# Substitutions in a minibinder for a pistachio nucleoredoxin

The target was probable nucleoredoxin 1 isoform X1 from Pistacia vera, possibly a single domain of it.

Target sequence: MVTVTDMIDGVLIRSECLQATVDELEDKIIGLYFASASCPRSQRFTPILVQTYNEIISKDKFEIILVSLDNDEESFHGYFFTMSWLAIPHSNETARHGLKSLYSVQETPHLIILSKEGDVMNSIGHFLVAGFGSLAYPFTKDTIKELKDEEEAQKKNQTLRTILATPS

Starting binder: MSEDEFWDKLEEKIEELEEELEERDEENEEAELFFSMARNFIRRYRKRFSKDPRLRENFLQYLKEELSDGGKKYFGDDGFEELFEEVI

Folding the sequences together gives this model.
């Protein structure tokens, strides 16, 4: 978390234009959400992420930080209004561009999952959210492995039911 | 086409492409993750979001774009876009 908090310069904003500090990130798994209002895929993914975020925070500690790639502040604020987490102030271009470069983000939407210690747990959080929703939390390798193992077990059980139900 | 028929056909097409991928001599973790995302998104969509027409449309458009891009990337012209035209 030190690298991210150093780049953020201590100030975040919450929905409805309330300020927040990096202290709100303490002891939380963090999602860095790279998105822009002009990206149709970002627009379509955001509602999925909002639902997942709301489900996770009802039971566990989790925070998302929007790293906007919009070119202007009005696009940023209009889009951020549809979200329910934190954002880097759009005026903080150094943090926004620095984080994009640090995590090698090429396309949006993109979700980087950081551990409570600030280490990258995975760089494919958007796929995990789309596929597993809140079940992907806490996004660890073990959790993802368990979800994939359950998927394979369900696939085998479905095949057996089809075979046993097929008339001969 | 009914909605259940659409989902069944979509799942069948994904399974066919997965089988084609397995017949290749190369392991492709990116492609495996792509299909895992698609299957689980379909499962979540069919049961958790079907009561809200605007969420349904948004999720179908997202899925159409992701499957079309991934299908072209790994298999060329796979026909995903045509399948979605009956529901979007």
């Amino acid at each position: 978390m030190v690298t991210v908090t150093d780049m953020i310069d201590g100030v975040l904003i919450r929905s409805e234009c309330l300020q927040a500090t990096v202290d709100e990130l303490e002891d939380k798994i963090i999602g860095l959400y790279f998105a822009s209002a002009s990206c149709p895929r970002s627009q379509r993914f955001t509602p999925i992420l909002v639902q997942t975020y709301n489900e996770i925070i009802s039971k566990d500690k989790f925070e998302i930080i929007l790293v906007s790639l919009d070119n202007d502040e009005e696009s940023f604020h209009g889009y951020f209004f549809t979200m329910s987490w934190l954002a880097i102030p759009h005026s903080n271009e150094t943090a926004r561009h620095g984080l994009k470069s640090l995590y090698s983000v090429q396309e949006t939407p993109h979700l980087i999952i950081l551990s409570k210690e600030g280490d990258v747990m995975n760089s494919i959080g958007h796929f995990l959210v789309a596929g597993f929703g809140s079940l992907a939390y806490p996004f660890t390798k073990d959790t993802i492995k368990e979800l994939k193992d359950e998927e394979e077990a369900q696939k085998k059980n479905q095949t057996l039911r089809t075979i046993l139900a097929t008339p001969s | 086409m009914s909605e259940d028929e659409f989902w069944d056909k979509l799942e069948e097409k994904i399974e066919e492409l997965e089988e084609e991928l397995e017949e290749r001599d190369e392991e492709n973790e990116e492609a495996e993750l792509f299909f895992s995302m698609a299957r689980n998104f379909i499962r979540r969509y069919r049961k958790r979001f079907s009561k809200d027409p605007r969420l349904r449309e948004n999720f179908l458009q997202y899925l159409k774009e992701e499957l079309s891009d991934g299908g072209k990337k790994y298999f060329g012209d796979d026909g995903f876009e045509e399948l979605f035209e009956e529901v979007i």

Every structure and binding effect here was computed, and would need testing at the bench.

## Trial 1: L33->V, N40->H, R44->Q

We began with three substitutions in the binder's second helix. The old residues had no contacts we could assign, because the starting design had no reliable placement on the target. The predicted effect was negative. The variant could not be placed either, so we kept the start as the parent sequence.

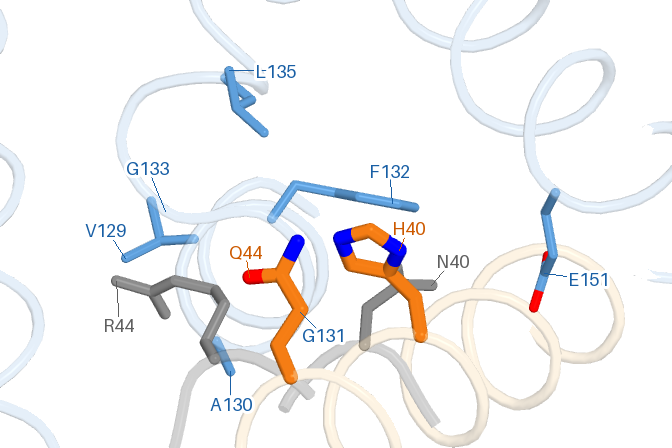
N40->H and R44->Q near target V129, A130, G131 and F132, with old side chains in gray, new ones in orange and target residues in blue throughout. Dashes in these pictures mark polar contacts in a single prediction; the text follows the consensus of the predictions, so the two can differ.

## Trial 2: F59->Q, E66->L, D69->F

Next came three positions in the binder's third helix, also without known partners. The modelled interaction probably got weaker. Its geometry remained uncertain, and the parent sequence stayed.

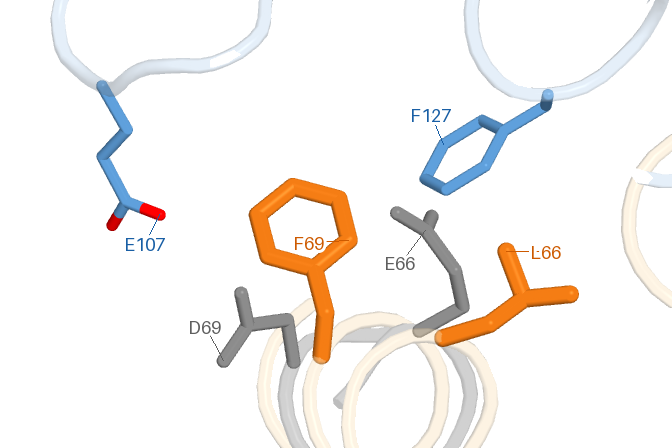
D69->F and E66->L with target E107 and F127, the old binder overlaid on the new pose.

## Trial 3: R44->W, E66->K

Here binder R44 became aromatic and E66 reversed its charge; neither had a defined contact. This pair was inferior by the score, and no dependable complex emerged to explain why.

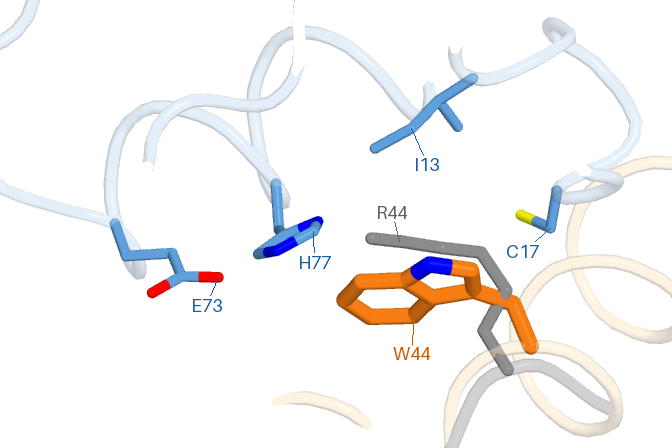
R44->W with target I13, C17, E73 and H77, the old binder overlaid on the new pose.

## Trial 4: F49->L, Y62->P

Two aromatic binder residues, their partners unknown, were replaced together. The modelled interaction got weaker, with docking still unresolved. Proline lacks the backbone hydrogen that a helix uses, so it may have disturbed the third helix.

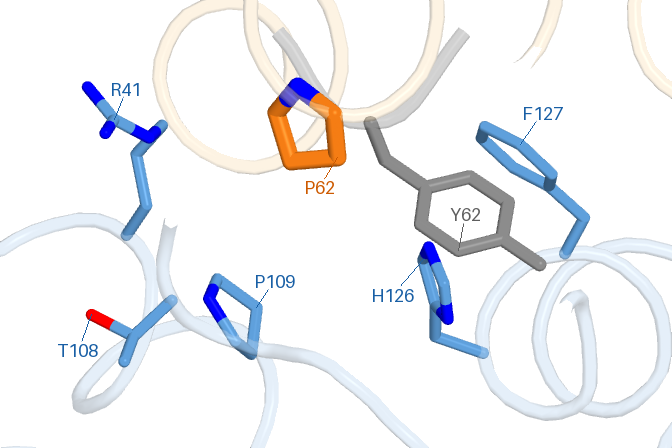
Y62->P with target R41, H126 and F127, the old binder overlaid on the new pose.

## Trial 5: E18->L, R44->N

These substitutions removed a charge from each of the binder's first two helices, at sites with no established contacts. Their predicted effect was negative, and the binder again found no convincing position.

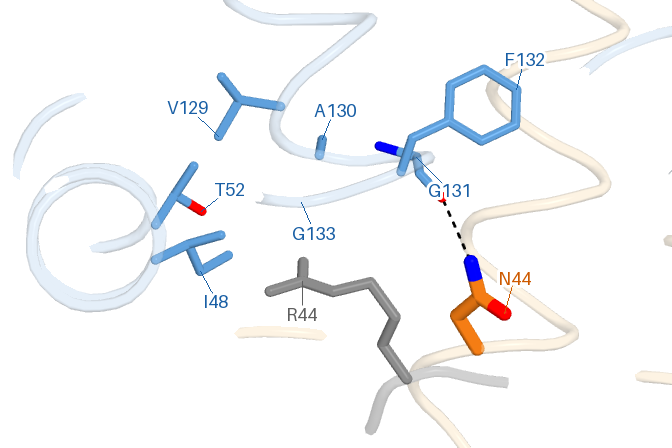
R44->N near target I48, V129, A130 and G131.

## Trial 6: R44->S, F59->I

With contacts still undefined, binder R44 shrank to serine and F59 became isoleucine. By the score, the variant was inferior, and its placement stayed doubtful. Every trial replacing R44 had now fallen short, which hinted that arginine was useful, although it had never been changed alone.

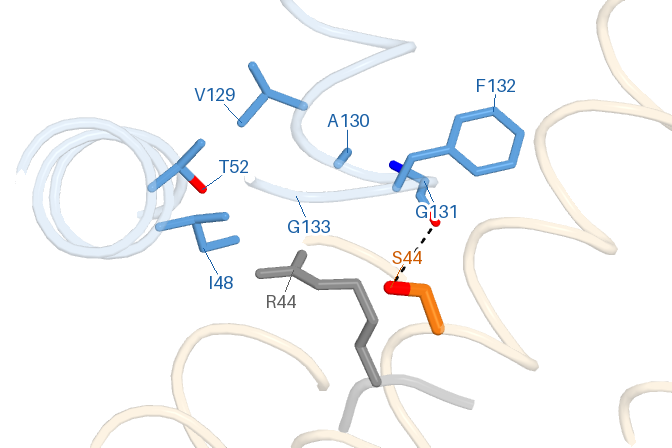
R44->S near target V129, A130, G131 and F132.

## Trial 7: L33->N, Y62->R

Now binder L33 and Y62, neither with an assigned partner, gave way to more polar residues. We saw a weaker modelled interaction and no trustworthy structure to interpret. The parent sequence was still the starting design.

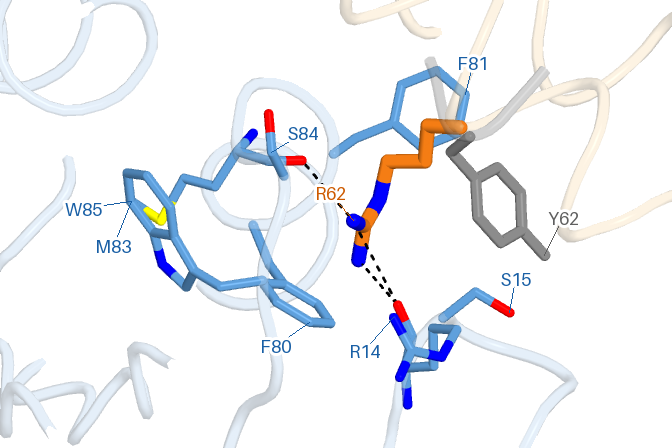
Y62->R with target R14, F80, F81 and W85, the old binder overlaid on the new pose.

## Trial 8: F59->N, D69->E

In the binder's third helix, F59 became a small amide and D69 grew by one carbon. Neither had known contacts. The modelled interaction got much stronger, and this became the parent sequence.

At last the binder had a well-defined position, with N59 against target I48 and E69 against target R41. Perhaps asparagine fitted beside I48 more easily than a bulky ring, or glutamate reached R41 better than aspartate. Since they arrived together, we could credit neither alone.

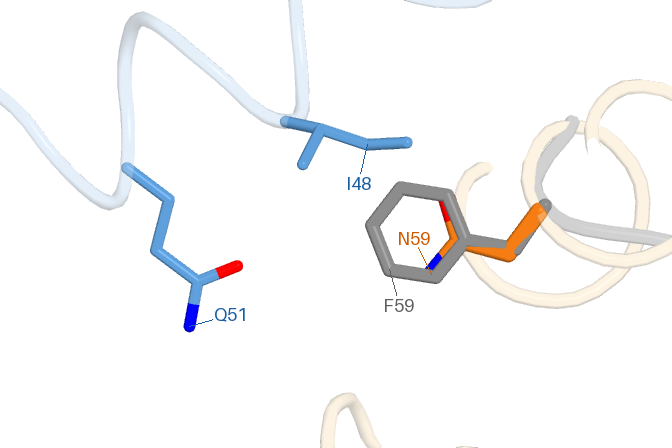
F59->N beside target I48 and Q51.

## Trial 9: L33->R, N59->L

In the new parent sequence, binder L33 rested on target I124 and K148, while N59 met target I48. Replacing both had a strongly negative predicted effect, and the defined complex disappeared. Arginine may have been unwelcome beside a hydrophobic residue and a positive lysine, though leucine at 59 could also have been responsible.

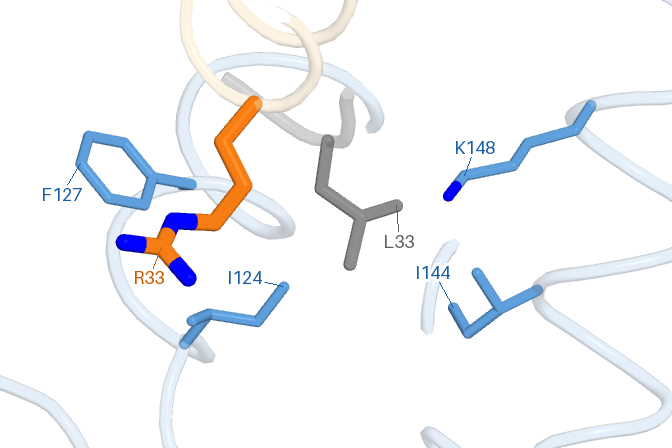
L33->R near target I124, F127, I144 and K148.

## Trial 10: M37->V, R44->A

Binder M37 lay across target F127, A130 and G131, and binder R44 hydrogen-bonded to the backbone of target A130. With both shortened, the design was far inferior by the score and lost its reliable placement. Alanine's side chain cannot make that bond and valine lacks methionine's reach, so either loss could have mattered.

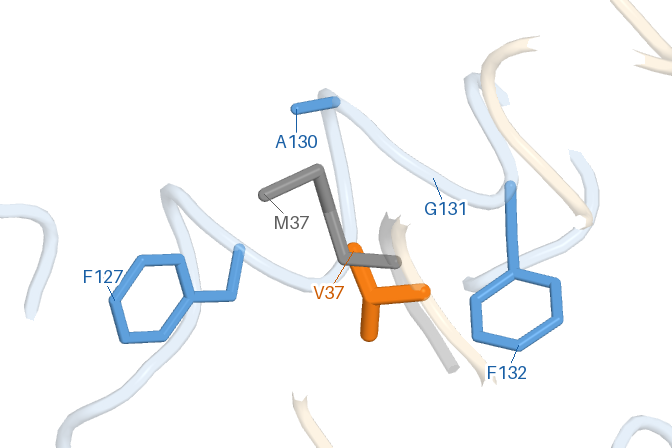
M37->V near target F127, A130, G131 and F132.

## Trial 11: L33->W, K73->H

We returned to binder L33, which touched target I124 and K148, this time alongside K73, which formed a salt bridge with target E107. The predicted effect was positive, and both substitutions entered the parent sequence.

W33 retained leucine's partners and added target F127, L128, F132 and I144, whereas H73 made no lasting contact. Elsewhere, binder E18 gained a salt bridge to target K155, and binder E65 settled against target R44. The broad ring plausibly filled a hydrophobic patch well enough to outweigh the lost E107 bridge, but its contribution was not isolated.

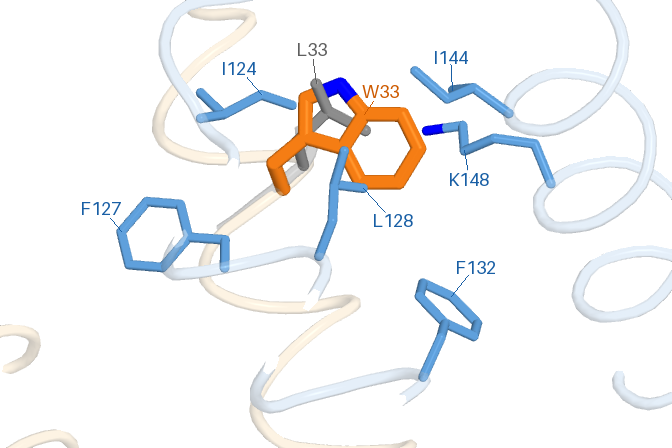
L33->W among target I124, F127, L128, F132, I144 and K148.

## Trial 12: W33->L, M37->I

Binder W33 covered that patch, and M37 touched target F127 and A130. With leucine and isoleucine in their places, the modelled interaction got far weaker, and the binder could no longer be positioned. Leucine at 33 had supported a defined complex before, which cast suspicion on isoleucine. Like valine, it branches close to the backbone and may have fitted poorly at 37.

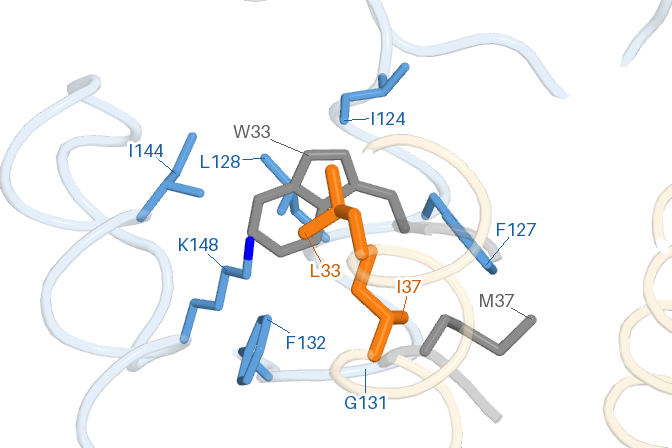
W33->L and M37->I near target I124, F127, L128, G131 and F132.

## Trial 13: Q61->L, E65->D, E69->Y

Binder Q61 and E65 both leaned on target R44, E65 also through a salt bridge, and binder E69 touched target R41. The triple variant was superior by the score and became the parent sequence.

L61 stayed against target R44 and Y69 against target R41, while D65 only grazed those arginines. Binder E18 lost its bridge to target K155, binder R44 its contact with target F132, and binder F49 its backbone hydrogen bond to target Q51. Leucine can cover an arginine's hydrocarbon stem and tyrosine can stack with its charged end, which may have helped, but the contacts alone did not explain the gain.

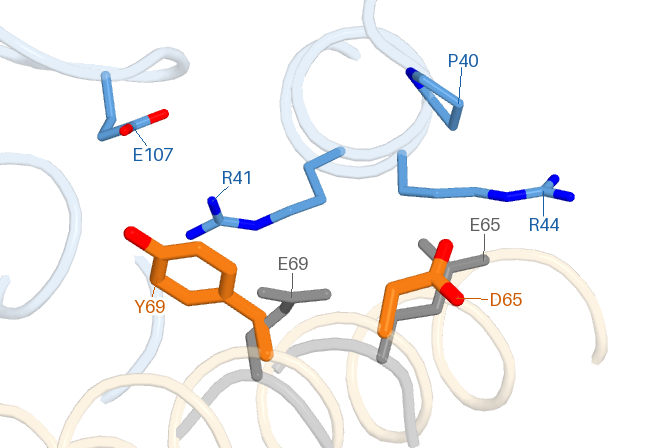
E65->D and E69->Y near target P40, R41, R44 and E107.

## Trial 14: W33->V, N58->Y

Binder W33 now touched target I124, L128, I144 and K148. Binder N58 sat against target R44 and hydrogen-bonded to its backbone. The predicted effect of replacing them was sharply negative, leaving no credible complex. Valine may have underfilled the patch, or tyrosine may have crowded a close polar contact.

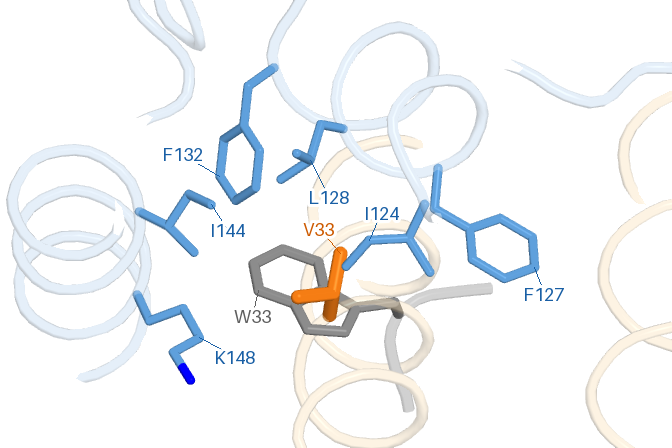
W33->V near target I124, L128, I144 and K148.

## Trial 15: M37->S, R39->D

Binder M37 contacted target F127 and A130, while R39 formed a salt bridge with target E151 despite lying near the positive K155. The modelled interaction got weaker, so the parent sequence stood.

S37 touched target F127 and hydrogen-bonded to its backbone, but gave up A130. D39 put a negative charge beside target E151. Binder W33 regained target F127, yet binder R44 lost its bond to the target V129 backbone, and binder N58 and N59 lost their packing against target R44 and I48, respectively. Charge repulsion and reduced hydrophobic cover were both plausible causes.

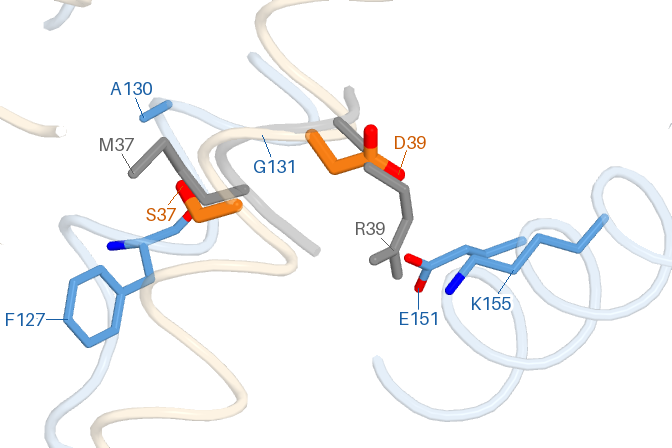
M37->S and R39->D near target F127, A130, G131, E151 and K155.

## The resulting design

The best design came from trial 13 and carried L33->W, F59->N, Q61->L, E65->D, D69->Y and K73->H relative to the start. It was far superior to the start by the score, with a confidently predicted interface.

Final binder: MSEDEFWDKLEEKIEELEEELEERDEENEEAEWFFSMARNFIRRYRKRFSKDPRLRENNLLYLKDELSYGGKHYFGDDGFEELFEEVI

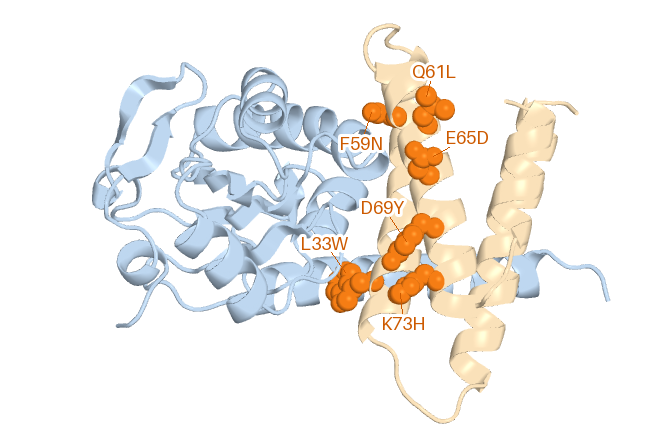
The whole final complex, with the target in pale blue, the binder in pale orange and side chains differing from the start as orange spheres.

## What this target wanted from a binder

On the binder's second helix, the predictions favored a large aromatic at 33, against target I124, L128, I144 and K148, and a flexible hydrophobic methionine at 37, against target F127 and A130. They favored arginine at 39 for target E151, and arginine at 44 for the backbone of target V129 and A130. Binder F34 and F41 added aromatic packing, S36 hydrogen-bonded to target E151, and N40 met target G131 and F132.

On the third helix, they favored small amides at 58 and 59, beside target R44 and I48, and accommodated leucine at 61 and tyrosine at 69 against target R44 and R41. Binder Y62 spanned target R44, F45, I48 and A130, while E66 supplied a salt bridge to target R41.

The predictions argued against small or charged residues at 33, short or branched ones at 37, an acid at 39, replacing binder R44, bulk at 58 or 59, and proline at 62. Because every trial combined substitutions, each of these preferences remained an inference.